# Editing a nanobody against CutA

How does a binder grip a surface that mixes charge with grease? This site on CutA, a divalent-cation tolerance protein from Alphaproteobacteria, set glutamates beside aromatic rings, prolines and exposed backbone. A nanobody had to cover the oily parts while replacing the water it displaced from the polar ones.

Target sequence: MSDVSLIYTTWPDEKSARQAAAKLLEARMIACANLLPGGTSFFQWQGRVQAETEWVMILKTARGAACAEAVKALHPYEEPAILEWLVEPDGSSAGFLDWVRAETLR

Starting nanobody: QVQLVESGGGLVQAGGSLRLSCAASGRDVDKFRMGWFRQAPGKEREFVAVVGRTNLYTDYAHSVKGRFTISRDNAKNTVYLQMNSLKPEDTAVYYCAVIRQLRKNELTIYWGQGTQVTVSS

Modelled complex:
Amino acid sequence: MSDVSLIYTTWPDEKSARQAAAKLLEARMIACANLLPGGTSFFQWQGRVQAETEWVMILKTARGAACAEAVKALHPYEEPAILEWLVEPDGSSAGFLDWVRAETLR
Amino acid sequence: QVQLVESGGGLVQAGGSLRLSCAASGRDVDKFRMGWFRQAPGKEREFVAVVGRTNLYTDYAHSVKGRFTISRDNAKNTVYLQMNSLKPEDTAVYYCAVIRQLRKNELTIYWGQGTQVTVSS
């Protein structure tokens, strides 16, 4: 089991995602964020299939629980998508995992 | 529903300070963003400041940045707007808002009744 996580998040616009990334980096909650433009979310809402353009942001951290709480505090949605995936260390770049630990556990 | 009670408005000379308060009550208010908007006579209501569910995130209209500070006390479900270096153009009715957003295109704003701020030259 790794102490490094990816945190999958979705955002309504680029501005909210960028502001959150900056705050999370300043607080050393994440080592980096990948912001992916132009995704379309499909989902059921109030009995209808909805399609919305959203921004996916993937966060890399050794502080997954604290990072998820910080994301929730920064997020415009009442119940945002925040999904944590634990990284399998044996299949991952050890130097990259060490860098994530160094940036978020100082 | 959400109920909002603003206080702290009044008359102040240019260069002075005021602190606005807004007490919110209602289910799940601690999960929502809170903010302040203002409306001068003959103008549209405009954004002033917003705070996230915690003080970790704040944002301001360009015209008030550096002069106004928004903050929130979740133990009291109260948002504050500290207004410093007030100018006559800050004269307006200030409205407290609770902002609930369920998804990108499902946004509900609950408005207070407003409190008058008048800045004399």

Nothing was measured in a lab: the structures and the effects of the edits were all computed. Each round edited the best design so far, called the parent. Numbering runs sequentially along each chain rather than by an antibody scheme.

## Round 1: leucine 56 to valine, arginine 103 to lysine

In the binder's CDR2 loop, Leu56 touched target Ala70 and Leu74. In CDR3, Arg103 lay against target Phe43 and Trp45 and formed a salt bridge with Glu52. The edits were predicted to diminish binding and were dropped.

Lys103 touched the same residues without the bridge. Val56 reached only Leu74, and binder Thr54 lost target Ala73. Thinner packing on that helix may have mattered, but neither edit was isolated.

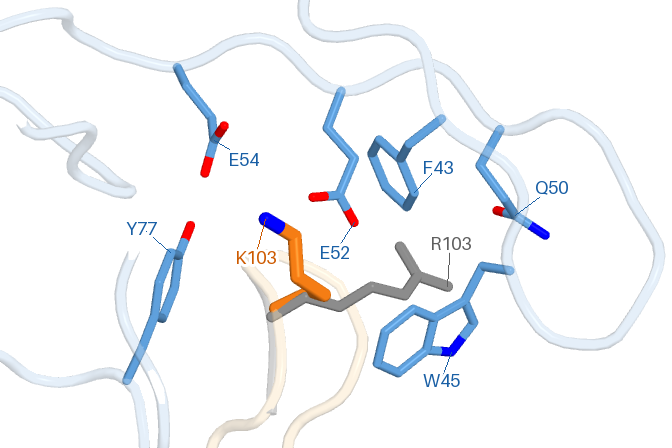
Arginine 103 (gray) to lysine (orange), with target Phe43, Trp45 and Glu52 in blue. Each close-up shows one of several predicted models, with close polar atoms joined by dashes; the text counts only contacts that most of the models share.

## Round 2: leucine 102 to arginine

Leu102, in CDR3, rested against target Trp45 and Glu78. With arginine there, predicted binding improved, and the variant became the parent.

Arg102 kept only Trp45, while binder Glu106 gained a hydrogen bond to that tryptophan. Extra positive charge plausibly suited this acidic neighborhood.

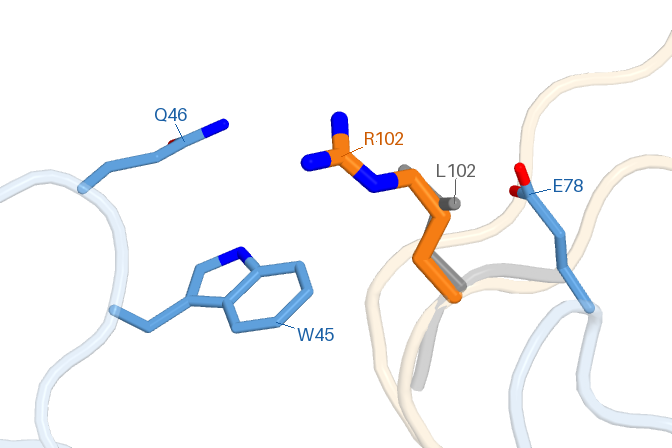
Leucine 102 to arginine, with target Trp45, Gln46 and Glu78.

## Round 3: arginine 33 to methionine

Arg33, in CDR1, leaned on target Pro76. The calculation strongly disfavored methionine, so the parent stayed.

No reliable binding pose emerged. Methionine is long but lacks arginine's charge and hydrogen-bond donors, which suggested that packing alone was insufficient here.

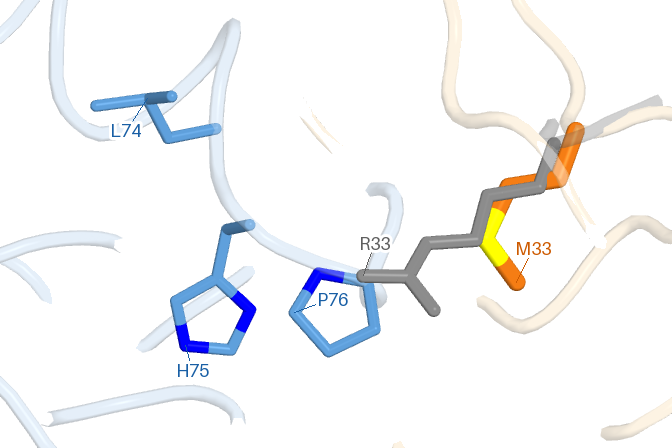
Arginine 33 to methionine, with target Leu74, His75 and Pro76.

## Round 4: arginine 100 to glycine, glutamate 106 to proline

In CDR3, Arg100 formed a salt bridge with target Glu78, and Glu106 hydrogen-bonded to target Trp45 and Gln46. The variant was expected to be a much weaker binder and was discarded.

It could not be placed confidently on CutA. The missing charge pair or an altered loop shape could have been responsible, since glycine loosens a backbone and proline restricts it.

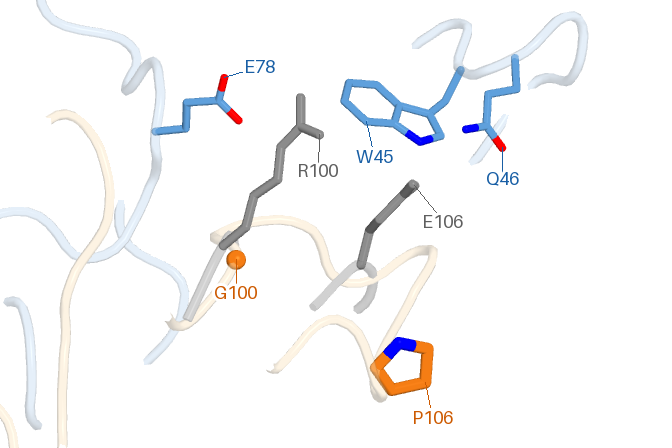
Arginine 100 to glycine and glutamate 106 to proline, laid onto the parent's pose beside target Trp45, Gln46 and Glu78.

## Round 5: phenylalanine 32 to tyrosine, arginine 100 to leucine

Phe32, in CDR1, touched target Glu78, the charge partner of binder Arg100. Predicted affinity decreased, and neither edit was kept.

Tyr32 preserved its contact, but Leu100 found no steady partner. Binder Arg102 picked up a bridge to Glu78, while binder Lys31 lost its bridge to target Glu79. The rearranged charges may have paired less well, though either edit could have been the cause.

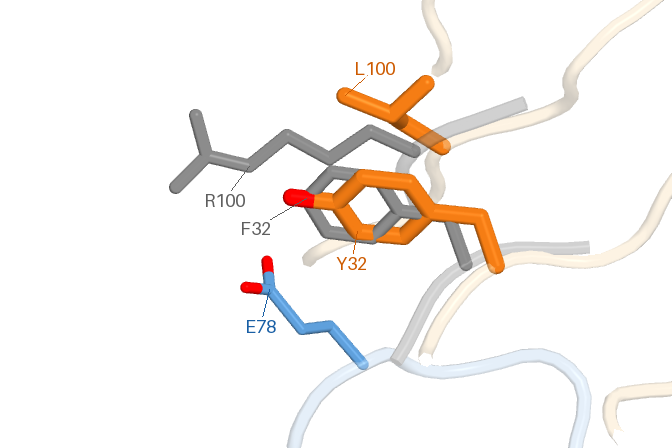
Phenylalanine 32 to tyrosine and arginine 100 to leucine, with target Glu78.

## Round 6: arginine 53 to phenylalanine, arginine 100 to tryptophan

Arg53, in CDR2, hydrogen-bonded to the backbone of target Lys72, Tyr77 and Glu78, while binder Arg100 paired with Glu78. Predicted binding was sharply reduced, leaving the parent in place.

Phe53 touched Tyr77 and Glu78 without those bonds, and Trp100 made a hydrogen bond to Glu78 in place of the salt bridge. Binder Lys31 again lost its bridge. Together, the rings probably gave up more in polar contacts than their packing returned.

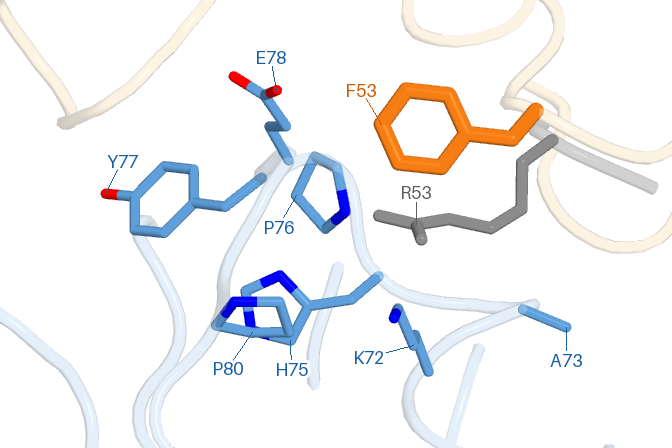
Arginine 53 to phenylalanine, with target Lys72, Tyr77 and Glu78.

## Round 7: aspartate 30 to serine, glutamine 101 to arginine

Asp30, in CDR1, had no lasting target contact. Gln101, in CDR3, touched target Tyr77 and bonded backbone to backbone with Glu78. The pair was predicted to boost binding, and both edits were carried forward.

Arg101 kept those contacts and added target Pro12 and Pro76, while Ser30 stayed free. Binder Asp28 no longer sat close to the like-charged Glu78. Broader packing and less repulsion could both have helped.

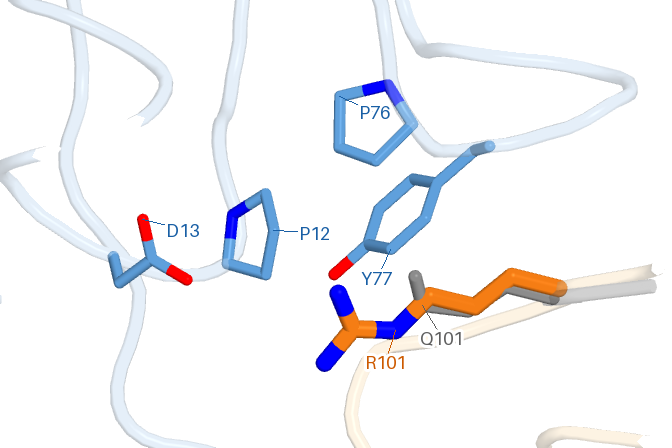
Glutamine 101 to arginine, with target Pro12, Pro76 and Tyr77.

## Round 8: arginine 33 to serine, arginine 103 to lysine

Binder Arg33 now bonded to target Leu74's backbone as well as touching Pro76. Binder Arg103 lay across target Phe43, Trp45 and Glu52. Predicted affinity fell steeply, and the parent was retained.

The variant had no dependable pose. Serine probably lacked the reach for Arg33's bond, although the lysine may also have contributed.

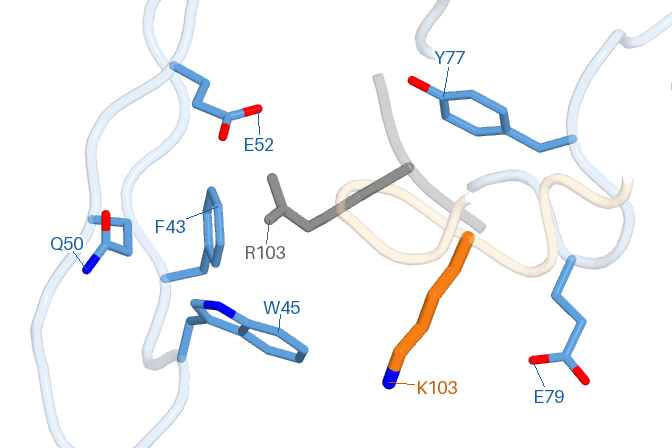
Arginine 103 to lysine, with target Phe43, Trp45 and Glu52.

## Round 9: glutamate 106 to asparagine

Binder Glu106 touched target Trp45 and hydrogen-bonded to it. The calculation favored asparagine, which joined the parent.

Asn106 kept the packing without the bond, and binder Arg103 gained a salt bridge to target Glu54. Removing a negative charge near an acidic surface was the likely benefit.

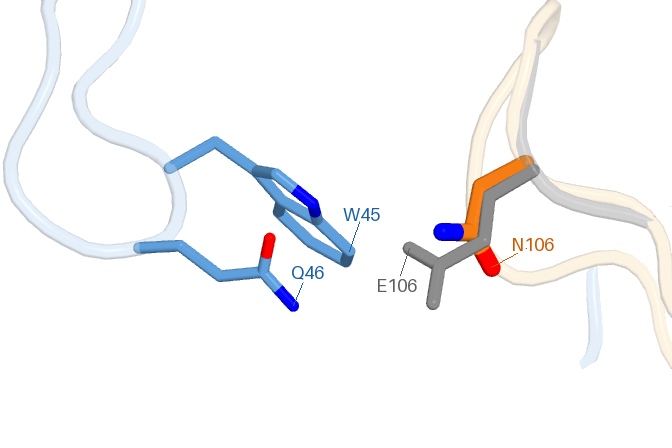
Glutamate 106 to asparagine, with target Trp45 and Gln46.

## Round 10: lysine 104 to methionine

Lys104, in CDR3, donated hydrogen bonds to the backbone of target Pro12 and Thr53, while its own backbone bonded to target Glu52 and Tyr77. Methionine was predicted to diminish binding greatly and was rejected.

No convincing pose was found. Methionine roughly mimics lysine's stalk, so the missing ammonium tip was the likely cause.

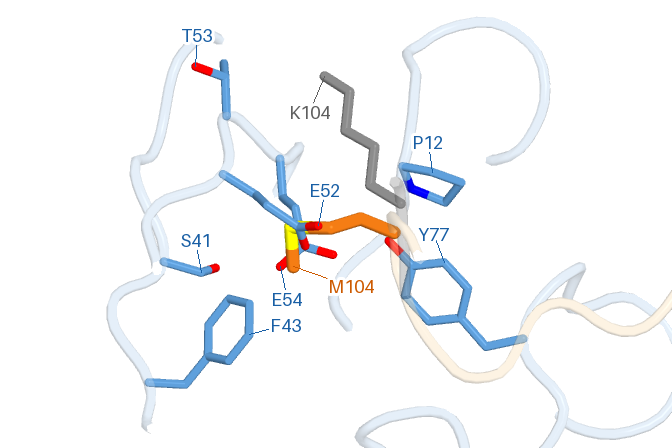
Lysine 104 to methionine, laid onto the parent's pose beside target Pro12, Glu52, Thr53 and Tyr77.

## Round 11: glycine 52 to phenylalanine

Gly52, in CDR2, only grazed target Ala73. The phenylalanine variant was expected to be a weaker binder and was set aside.

Phe52 reached target Leu74, but binder Arg33 lost its bond to that residue, and binder Leu56 lost target Ala70 and Ala73. Binder Arg53 and Tyr57 gained contacts, apparently too little to offset the disruption.

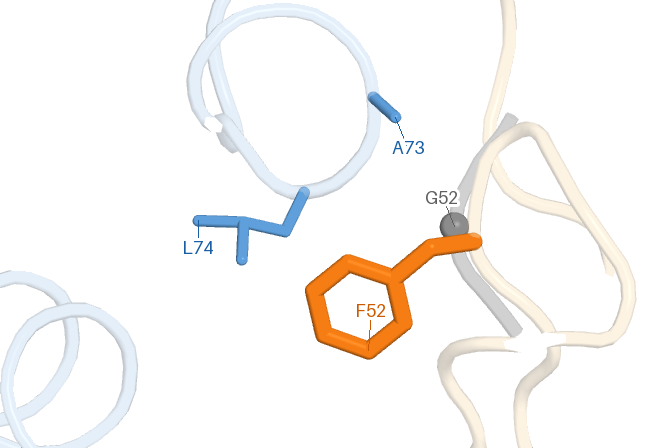
Glycine 52 to phenylalanine, with target Ala73 and Leu74.

## Round 12: lysine 104 to glycine

Besides making hydrogen bonds, binder Lys104 nestled against target Pro12 and Glu52. With glycine, predicted binding was greatly reduced, so lysine stayed.

The pose was uncertain. Like methionine, glycine lacked the tip that bonded to the target backbone, and it gave up the stalk too.

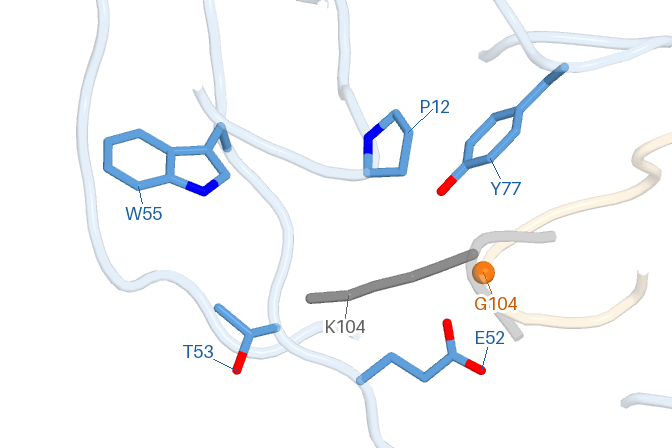
Lysine 104 to glycine, with target Pro12, Glu52 and Thr53.

## Round 13: glycine 52 to serine

This edit put a small polar side chain where binder Gly52 brushed target Ala73. It was strongly disfavored by the calculation and was not kept.

Ser52 hydrogen-bonded to Ala73's backbone, while binder Leu56 lost that alanine. The position may have needed glycine's backbone freedom, but the contacts did not explain why serine fared worse than phenylalanine.

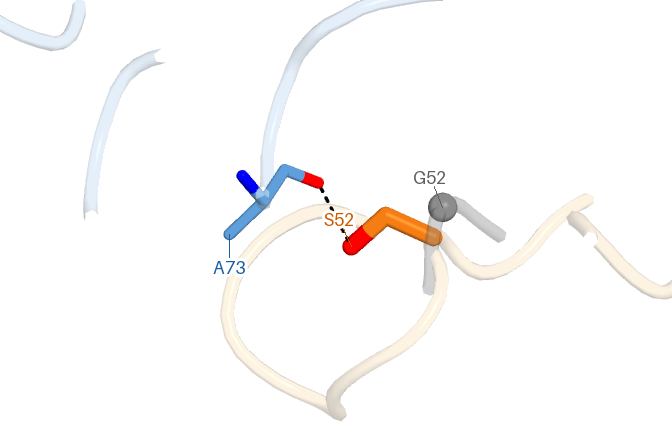
Glycine 52 to serine, with target Ala73.

## Round 14: phenylalanine 32 to tyrosine, arginine 33 to serine

In CDR1, Phe32 touched target Glu78, and Arg33 held target Leu74 and Pro76. Predicted affinity decreased sharply, and the parent stood.

Tyr32 still met Glu78, but Ser33 lost the Leu74 bond and scarcely reached Pro76. Despite some new contacts elsewhere, binder Lys31 lost its bridge and binder Arg53 its bond to target Lys72. Given round 3, losing Arg33 was the likelier cause.

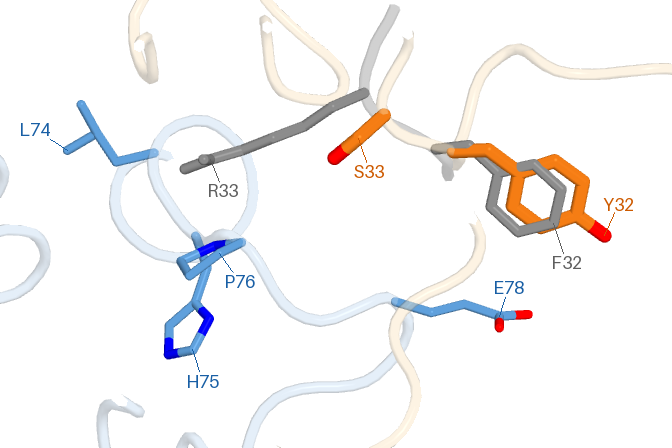
Phenylalanine 32 to tyrosine and arginine 33 to serine, with target Leu74, Pro76 and Glu78.

## Round 15: arginine 103 to tyrosine

Binder Arg103 covered target Phe43 and Trp45 and formed salt bridges with Glu52 and Glu54. Predicted binding was essentially unchanged, and the parent kept its arginine.

Tyr103 lost both bridges but lay against target Phe43, Trp45, Gln50 and Glu52, while binder Asn106 slipped off Trp45. Aromatic packing apparently made up for the charge pairing.

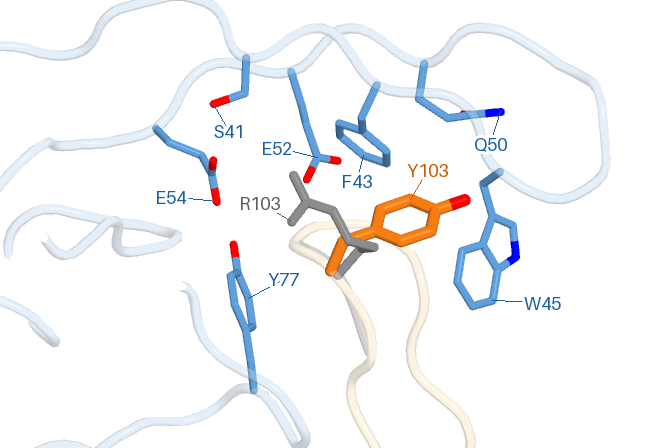
Arginine 103 to tyrosine, with target Phe43, Trp45, Gln50 and Glu52.

## Round 16: arginine 100 to proline

Binder Arg100 pressed against target Glu78 and paired with its charge. Proline was predicted to diminish binding severely and was dropped.

No trustworthy pose remained. Every variant lacking Arg100 had lost ground, suggesting that the bridge mattered, although proline may also have distorted CDR3.

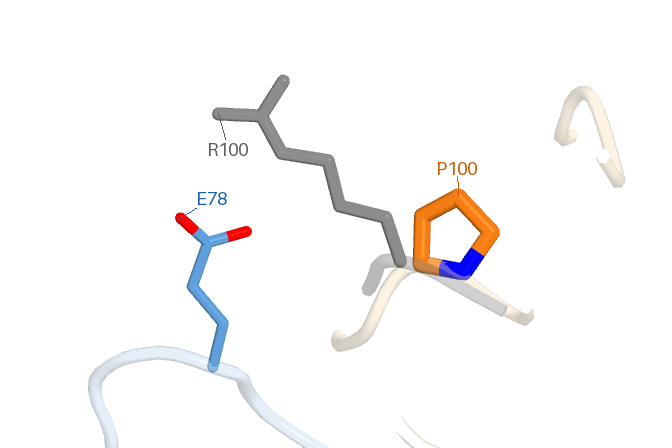
Arginine 100 to proline, laid onto the parent's pose beside target Glu78.

## What the predictions favored

The best design came from round 9 and was expected to be a much stronger binder than the start, with a confidently predicted interface. It carried aspartate 30 to serine, glutamine 101 to arginine, leucine 102 to arginine and glutamate 106 to asparagine.

Final nanobody: QVQLVESGGGLVQAGGSLRLSCAASGRDVSKFRMGWFRQAPGKEREFVAVVGRTNLYTDYAHSVKGRFTISRDNAKNTVYLQMNSLKPEDTAVYYCAVIRRRRKNNLTIYWGQGTQVTVSS

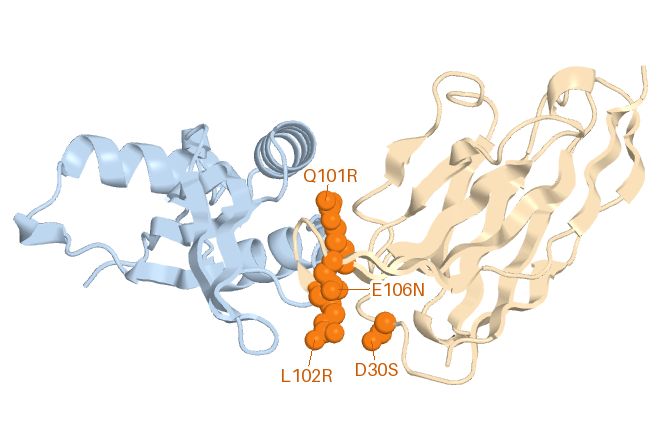
The final complex, with CutA pale blue, the nanobody pale orange and the changed side chains as orange spheres.

The predictions favored a positive CDR3 whose long side chains also packed: Arg100 against target Glu78, Arg101 across Pro12, Pro76 and Tyr77, and Arg102 and a neutral Asn106 against Trp45. Binder position 103 accepted arginine or tyrosine over the target's aromatic rings.

They also favored long, charged hydrogen-bond donors aimed at the target backbone: binder Arg33, Lys104 and, on less isolated evidence, Arg53. The changes to avoid were replacing those donors or Arg100 with short or hydrophobic residues, giving binder Gly52 a side chain and, possibly, trimming Leu56 where it covered the target's helix.